# Substitutions in a minibinder against an ESAT-6-like protein

The target was an ESAT-6-like protein from Eubacteriales.

Target sequence: MATNKIDYDVLEQASKTYSNEAAAIAEVLSKLDSVNSTLAEGWQNDTARAFIERYETEHKKALQAARDSIADIADYIARYRQAEIERDASGASSVRG

Starting binder sequence: MSKEIEEALKIAVKQMKKKSGMSIKETIESLEELYEAYEELLKSDPGPDEKIEEVLRILKRAIIALRKLEEEMEKQ

Computed backbone of the complex, before any changes:
């Protein structure tokens, strides 16, 4: 069976999935502040110190970019879905399933 | 696979790259490095292992989500 119409439920589910993943990444950023503070107090390993410094200068930016990028994708899918619903509702649809 | 999702993802990724300046591939690579670094830290020192494990779990989910998006882009 071919699906010739926009599957609004699938788009909504995808948008919600990406939105949830972005929120999870925001939570990771918050938890990393706590973890890194704890590790700084017990800093006995040169590898751990180097990792935390690299996190602060490089990886935090990547995590923030992932959060923002995934949230933007979720928002775009939601906006696309809404625009198509409004077009379908206002237009004279020639095909009814 | 939904064609509507493929189109939406392709457009969204194009806009994301334009807005953020980072490609999905670059972001995935950085998150994978971060994952490995935290995994190494978990092995190296006693500390808040539960918090680090939670970070690893959520980070892995983010990497998986971005990899799925990258795969959708490559399908056409």
């Amino acid at each position: 069976m071919a699906t010739n119409k926009i599957d609004y439920d699938v788009l909504e589910q995808a948008s919600k999935t990406y939105s949830n993943e972005a929120a999870a990444i925001a939570e990771v950023l918050s938890k990393l502040d706590s973890v890194n503070s704890t590790l700084a107090e017990g800093w006995q390993n040169d590898t751990a110190r180097a990792f935390i410094e690299r996190y602060e200068t490089e990886h935090k930016k990547a995590l923030q970019a992932a959060r923002d990028s995934i949230a933007d994708i979720a928002d775009y899918i939601a906006r696309y879905r809404q625009a198509e619903i409004e077009r379908d509702a206002s237009g004279a649809s020639s095909v009814r399933g | 696979m939904s064609k509507e999702i493929e189109e939406a993802l392709k457009i969204a990724v194009k806009q994301m790259k334009k807005k953020s300046g980072m490609s999905i591939k670059e972001t995935i690579e950085s998150l994978e490095e971060l994952y490995e670094a935290y995994e190494e830290l978990l092995k190296s020192d006693p500390g808040p292992d539960e918090k680090i494990e939670e970070v690893l779990r959520i980070l892995k989910r983010a990497i998986i989500a971005l990899r799925k998006l990258e795969e959708e882009m490559e399908k056409q």

All structures and effects described here were computed, and none was measured experimentally.

## Lys19Tyr and Ala65Leu

The first mutant combined Lys19Tyr in binder helix 1 with Ala65Leu in helix 3. Lys19 had formed a salt bridge with target Asp72, while binder Ala65 had only grazed target Glu21. The mutant ranked higher than the start and became the running best. Tyr19 hydrogen-bonded to Asp72 and lay against target Ala65, Asp68 and Asp72, and Leu65 reached target Tyr18, Glu21 and Ile70. Added packing probably helped, although neither substitution was tested alone.

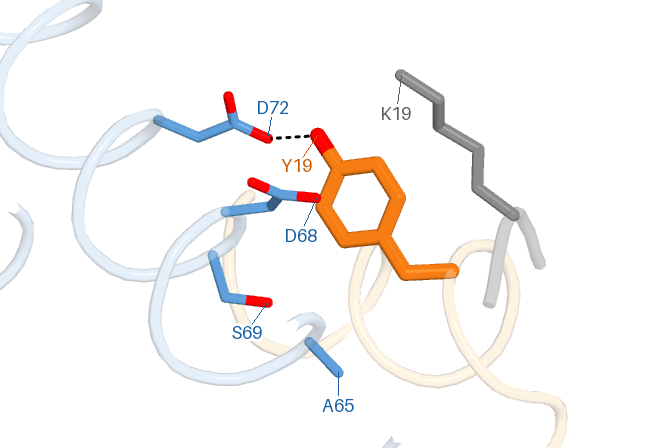
Lys19Tyr, with the old side chain in gray, the new one in orange, and target Ala65, Asp68, Ser69 and Asp72 in blue. Throughout, dashed lines are the polar contacts of just the one model drawn; the text follows the consensus of the predictions, so the two can differ.

## Leu34Phe and Arg61Ser

Leu34Phe altered a helix 2 residue touching target Tyr55, His59 and Leu63, and Arg61Ser replaced a helix 3 residue salt-bridged to target Glu21. The modelled interface deteriorated. Phe34 exchanged Leu63 for target Leu32 and Phe51, and Ser61 scarcely reached Glu21. The bulkier ring, the lost charge pair or both may have been responsible.

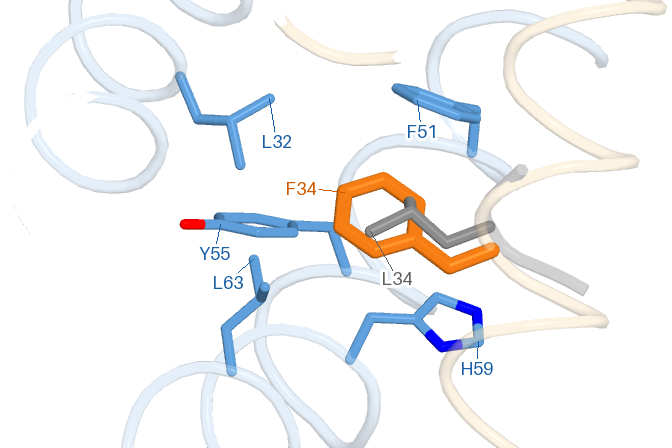
Leu34Phe among target Leu32, Phe51, Tyr55, His59 and Leu63.

## Ala8Phe

Ala8Phe enlarged a helix 1 residue resting on target Ile73 and Tyr76. It was predicted to weaken binding. The ring touched target Leu11, Tyr76, Ile77 and Tyr80, but binder Glu4 lost its hydrogen bond to Tyr80 and binder Arg61 its salt bridge, suggesting that the bulk disturbed the fit.

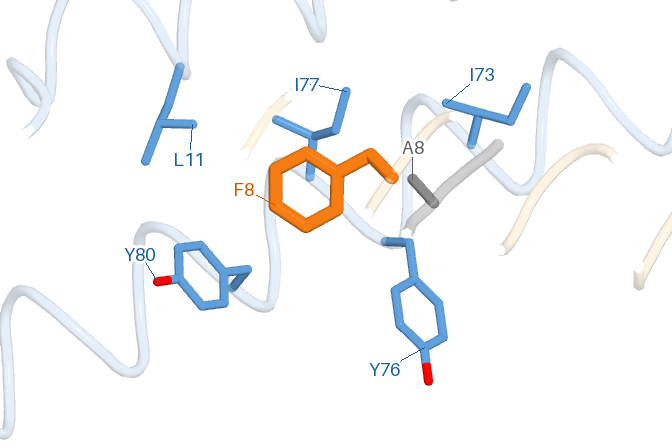
Ala8Phe beside target Leu11, Ile73, Tyr76, Ile77 and Tyr80.

## Leu34Lys

Leu34Lys placed a charge where the binder's leucine met target Tyr55, His59 and Leu63. This mutant ranked far lower than the running best. No reliable complex was predicted, plausibly because burying lysine among largely nonpolar side chains is costly.

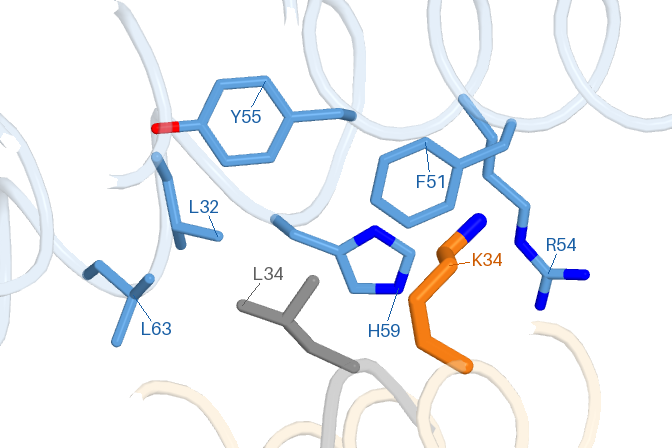
Leu34Lys with nearby target residues, including Phe51, Tyr55 and Leu63.

## Ala12Ile

Ala12Ile changed a helix 1 residue that contacted target Ser69 and Ile73, with a backbone hydrogen bond to Ser69. The result was inferior by the score. Ile12 retained only Ile73, and binder Tyr19 and Ser30 each lost a hydrogen bond. The branched side chain may have held the helices apart.

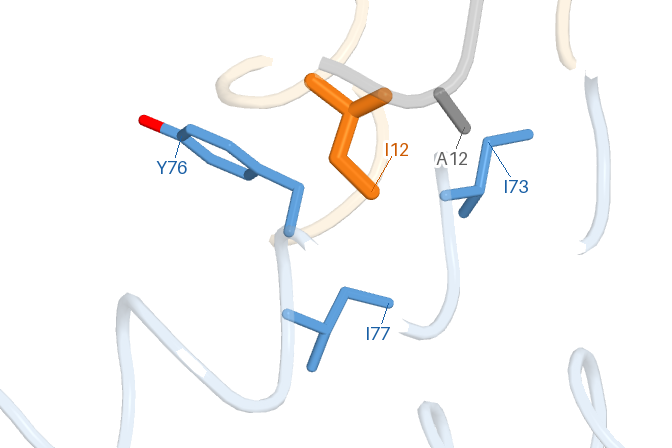
Ala12Ile near target Ile73, Tyr76 and Ile77.

## Ala37Phe

In helix 2, Ala37Phe extended a side chain that had touched only target Phe51. The modelled interface improved, and the substitution joined the running best. Phe37 contacted both target Phe51 and Trp43, a loop residue, probably covering aromatic surface beyond the reach of a methyl group.

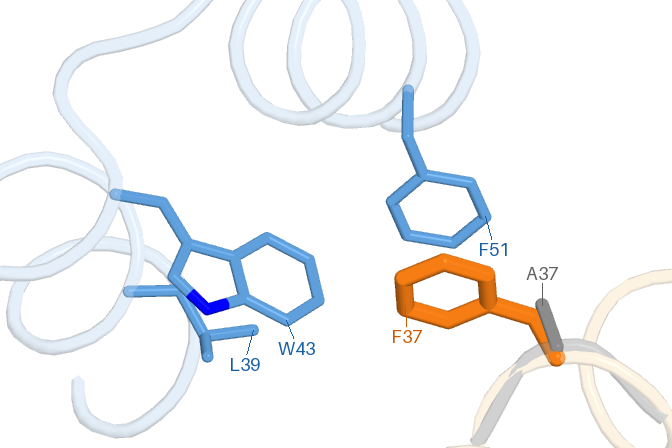
Ala37Phe beside target Leu39, Trp43 and Phe51.

## Phe37His

Phe37His exchanged the binder's new ring, set against target Trp43 and Phe51, for a smaller, more polar one. This was expected to reduce affinity. His37 kept Phe51 but lost Trp43, supporting the inference that spanning both aromatic residues mattered.

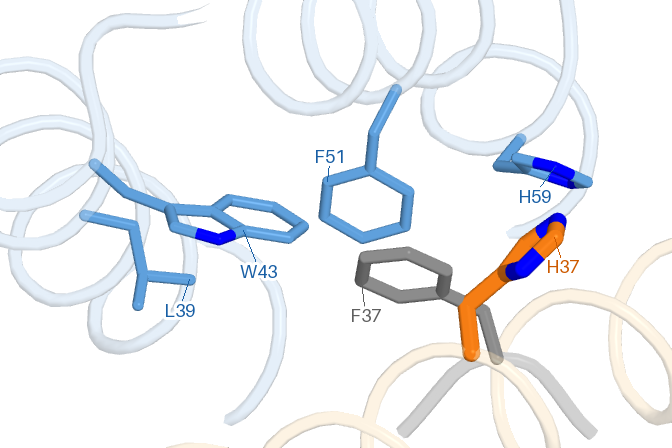
Phe37His with target Leu39, Trp43, Phe51 and His59.

## Met16Lys

Met16Lys replaced a helix 1 methionine lying against target Tyr76. The mutant ranked lower. Lys16 kept that contact and formed a salt bridge with target Asp72, but binder Ser30 lost its hydrogen bonds to target His59. The new charge pair apparently did not offset the costs of the change.

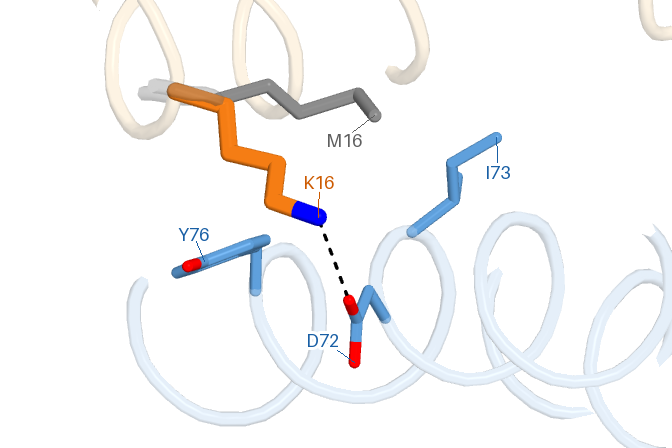
Met16Lys near target Asp72, Ile73 and Tyr76.

## Lys17Leu

Lys17Leu removed a charge from a helix 1 position with no consistent target contact. Weaker binding was predicted. Leu17 also stayed clear of the target, and binder Phe37 lost contact with target Trp43. Local contacts did not explain the result.

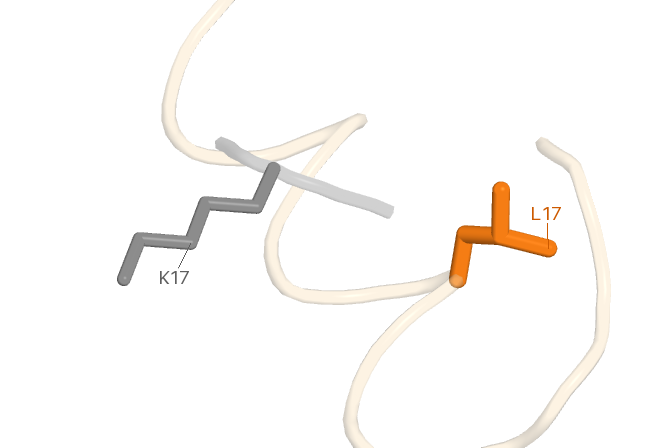
Lys17Leu, with no target residue close enough to be drawn.

## Ala62Tyr

Ala62Tyr introduced a large ring in helix 3, where the alanine sat against target Ile25. The mutant was far inferior by the score. It could not be placed on the target with confidence, suggesting too little room for tyrosine.

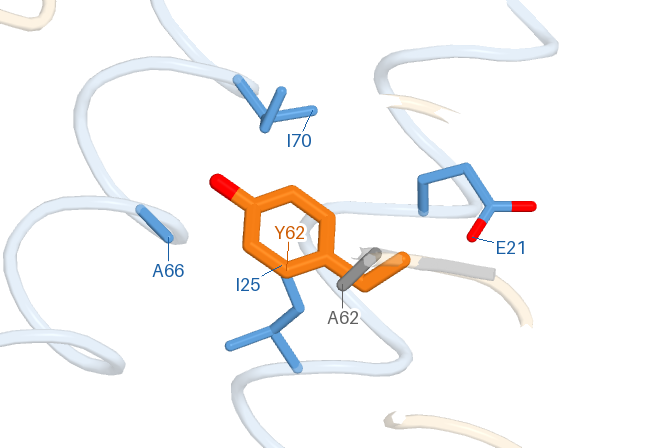
Ala62Tyr with target Glu21, Ile25, Ala66 and Ile70.

## Ser30Arg

Ser30Arg replaced a helix 2 serine hydrogen-bonded to target Glu58 and His59. The ranking was essentially unchanged, and the serine was retained. Arg30 lay against target His59 and Ala62 but approached the like charge of target Arg54. New packing may have balanced this repulsion and the loss of the serine's bonds.

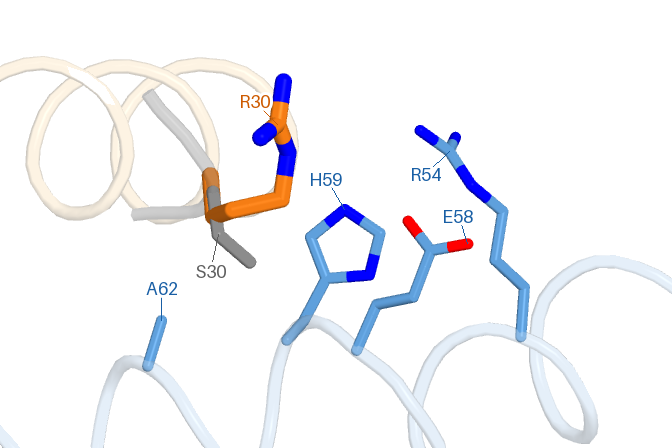
Ser30Arg beside target Arg54, Glu58, His59 and Ala62.

## Gln15Arg

Gln15Arg changed a helix 1 residue in marginal contact with target Tyr76 and Tyr80. The modelled interface deteriorated. Arg15 touched target Asp72 without forming a salt bridge, perhaps too little to compensate as binder Ile5 and Phe37 parted from target Ala14 and Trp43, respectively.

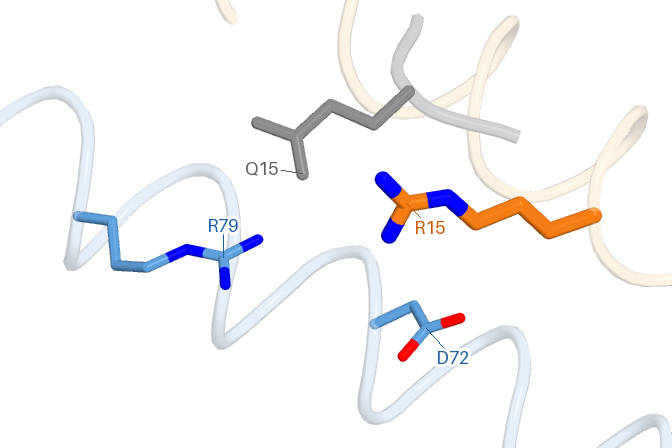
Gln15Arg near target Asp72 and Arg79.

## Leu31Arg

Leu31Arg put a long, charged side chain in helix 2, where leucine had met target Ala62 and Leu63. It was expected to reduce affinity sharply. No dependable binding arrangement emerged, probably because this nonpolar patch could not accommodate arginine's charge or size.

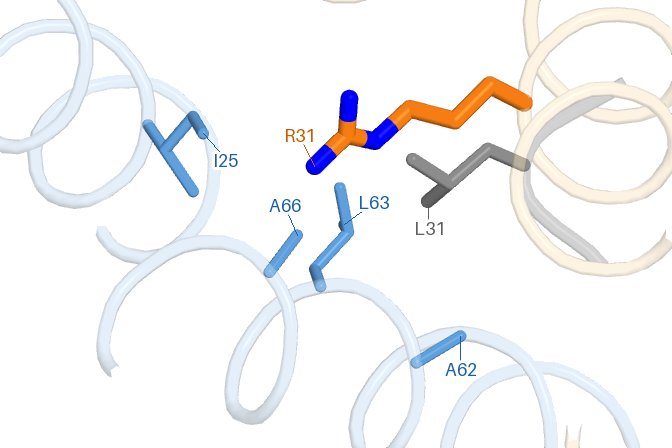
Leu31Arg with target Ile25, Ala62, Leu63 and Ala66.

## Ala12Pro

Ala12Pro replaced the helix 1 alanine, which in the running best touched target Ile73 and Ile77. The mutant ranked much lower. Pro12 contacted target Ser69 and Ile73, but binder Leu34 and Leu41 lost target Tyr55 and Trp43, respectively. Proline lacks the amide hydrogen used in helical bonding and may have distorted the helix.

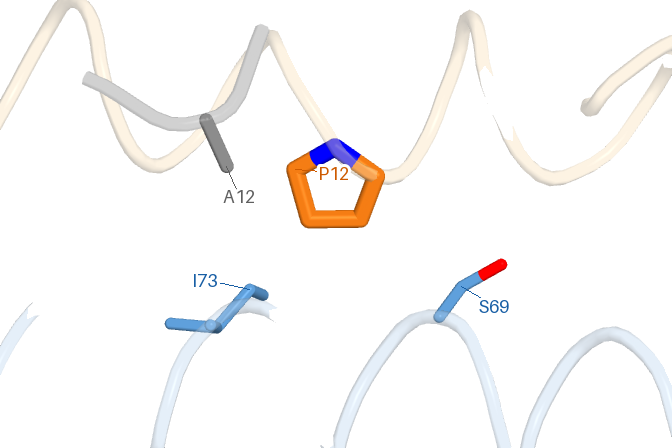
Ala12Pro beside target Ser69 and Ile73.

## Met1Phe

At the binder's N-terminus, Met1Phe altered a residue in contact with target Tyr18. The substitution was predicted to weaken binding. Phe1 met target Val10 instead, and binder Ile5 lost target Ala14, possibly reflecting a poorer fit at this end of the binder.

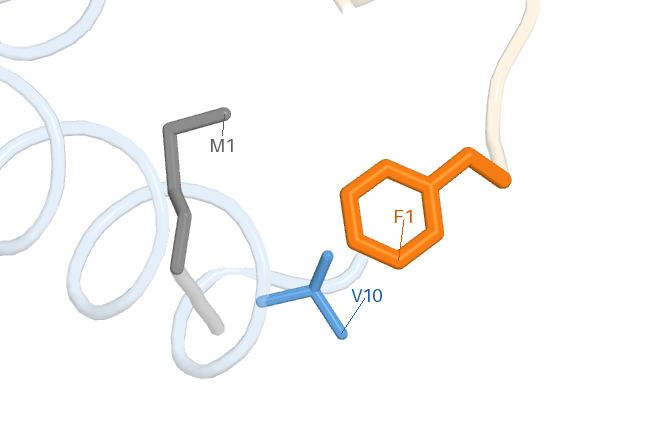
Met1Phe next to target Val10.

## Phe37Tyr and Leu65Phe

This mutant paired Phe37Tyr, at the contact with target Trp43 and Phe51, with Leu65Phe, at the contact with target Tyr18 and Ile70. The modelled interface deteriorated greatly. Tyr37 lost Trp43, as histidine had, whereas Phe65 kept both partners. The added hydroxyl, the extra bulk at position 65 or both could have contributed.

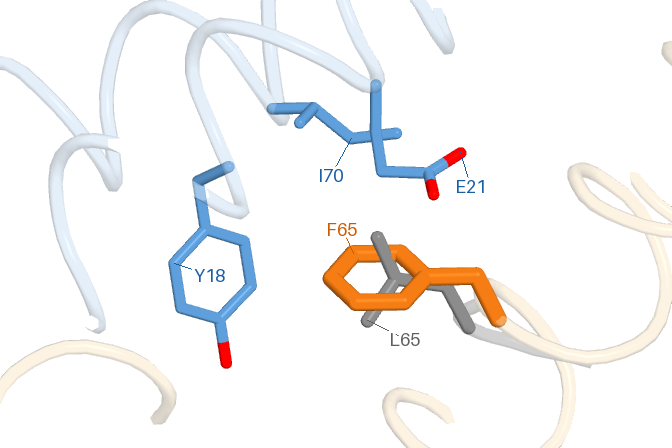
Leu65Phe with target Tyr18, Glu21 and Ile70.

## Ile58Leu

Ile58Leu moved the branch point of a helix 3 side chain touching target Ala24, Ile25 and Val28. It was expected to enhance affinity and was carried forward. Leu58 rested on target Glu27 and Val28, while in helix 1 Glu4, Ile5 and Met16 gained contacts with target Tyr80, Ile77 and Ser69, respectively. Leucine's shape or greater helix propensity may have seated the binder better.

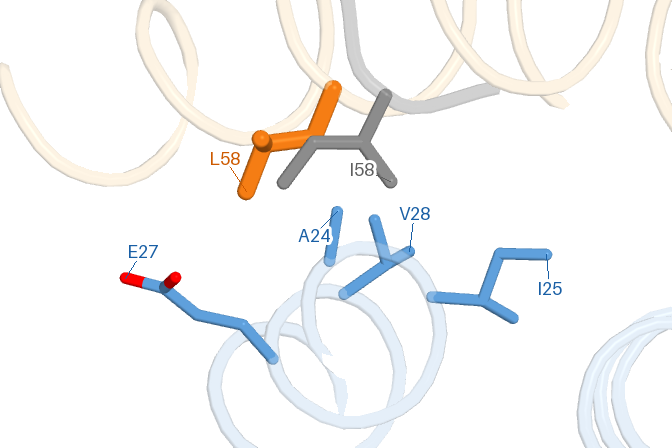
Ile58Leu beside target Ala24, Ile25, Glu27 and Val28.

## Glu54Arg

Glu54Arg reversed the charge of a helix 3 residue that touched target Lys31 and lay near the similarly charged target Glu27. The mutant ranked higher and became the running best. Binder Arg54 kept the Lys31 contact and formed a salt bridge with Glu27, probably turning repulsion into attraction.

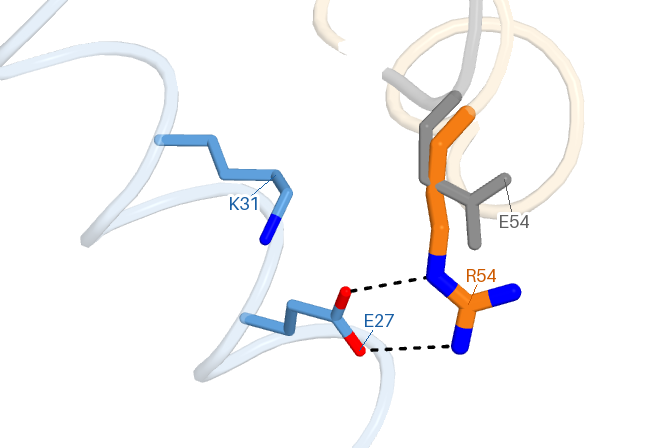
Glu54Arg with target Glu27 and Lys31.

## The best design and the target's preferences

The best design carried Lys19Tyr, Ala37Phe, Glu54Arg, Ile58Leu and Ala65Leu. It ranked far higher than the start, and its interface was predicted with confidence.

Final binder sequence: MSKEIEEALKIAVKQMKKYSGMSIKETIESLEELYEFYEELLKSDPGPDEKIERVLRLLKRAIILLRKLEEEMEKQ

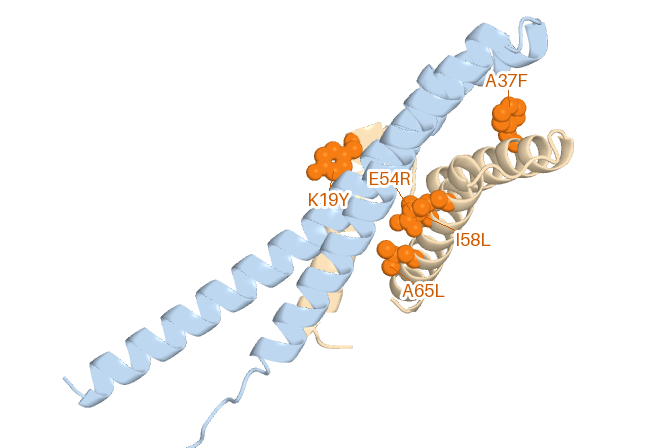
The final complex, with the target in pale blue, the binder in pale orange and the substituted side chains as orange spheres.

The predictions favored a largely nonpolar face drawn from all three binder helices. Ile5, Leu9 and Ile11 covered target Leu11, Tyr18, Ile73, Tyr76 and Ile77. In helix 2, leucine was preferred at positions 31 and 34, around target Leu63, and phenylalanine at 37, against target Trp43 and Phe51. In helix 3, leucine at 58 suited the surface around target Val28.

Among polar contacts, the predictions favored arginine at binder position 54, opposite target Glu27. Binder Tyr19, bonded to target Asp72, was favored jointly with Leu65, which met target Ile70. Binder Ser30 and Arg61 retained their bonds to target His59 and Glu21, although position 30 tolerated arginine.

The predictions also favored keeping alanine at binder positions 8, 12 and 62, where every larger replacement tried ranked lower. The changes most clearly to be avoided were positive charge at 31 or 34, proline at 12, tyrosine at 62, and the combination of Phe37Tyr with Leu65Phe.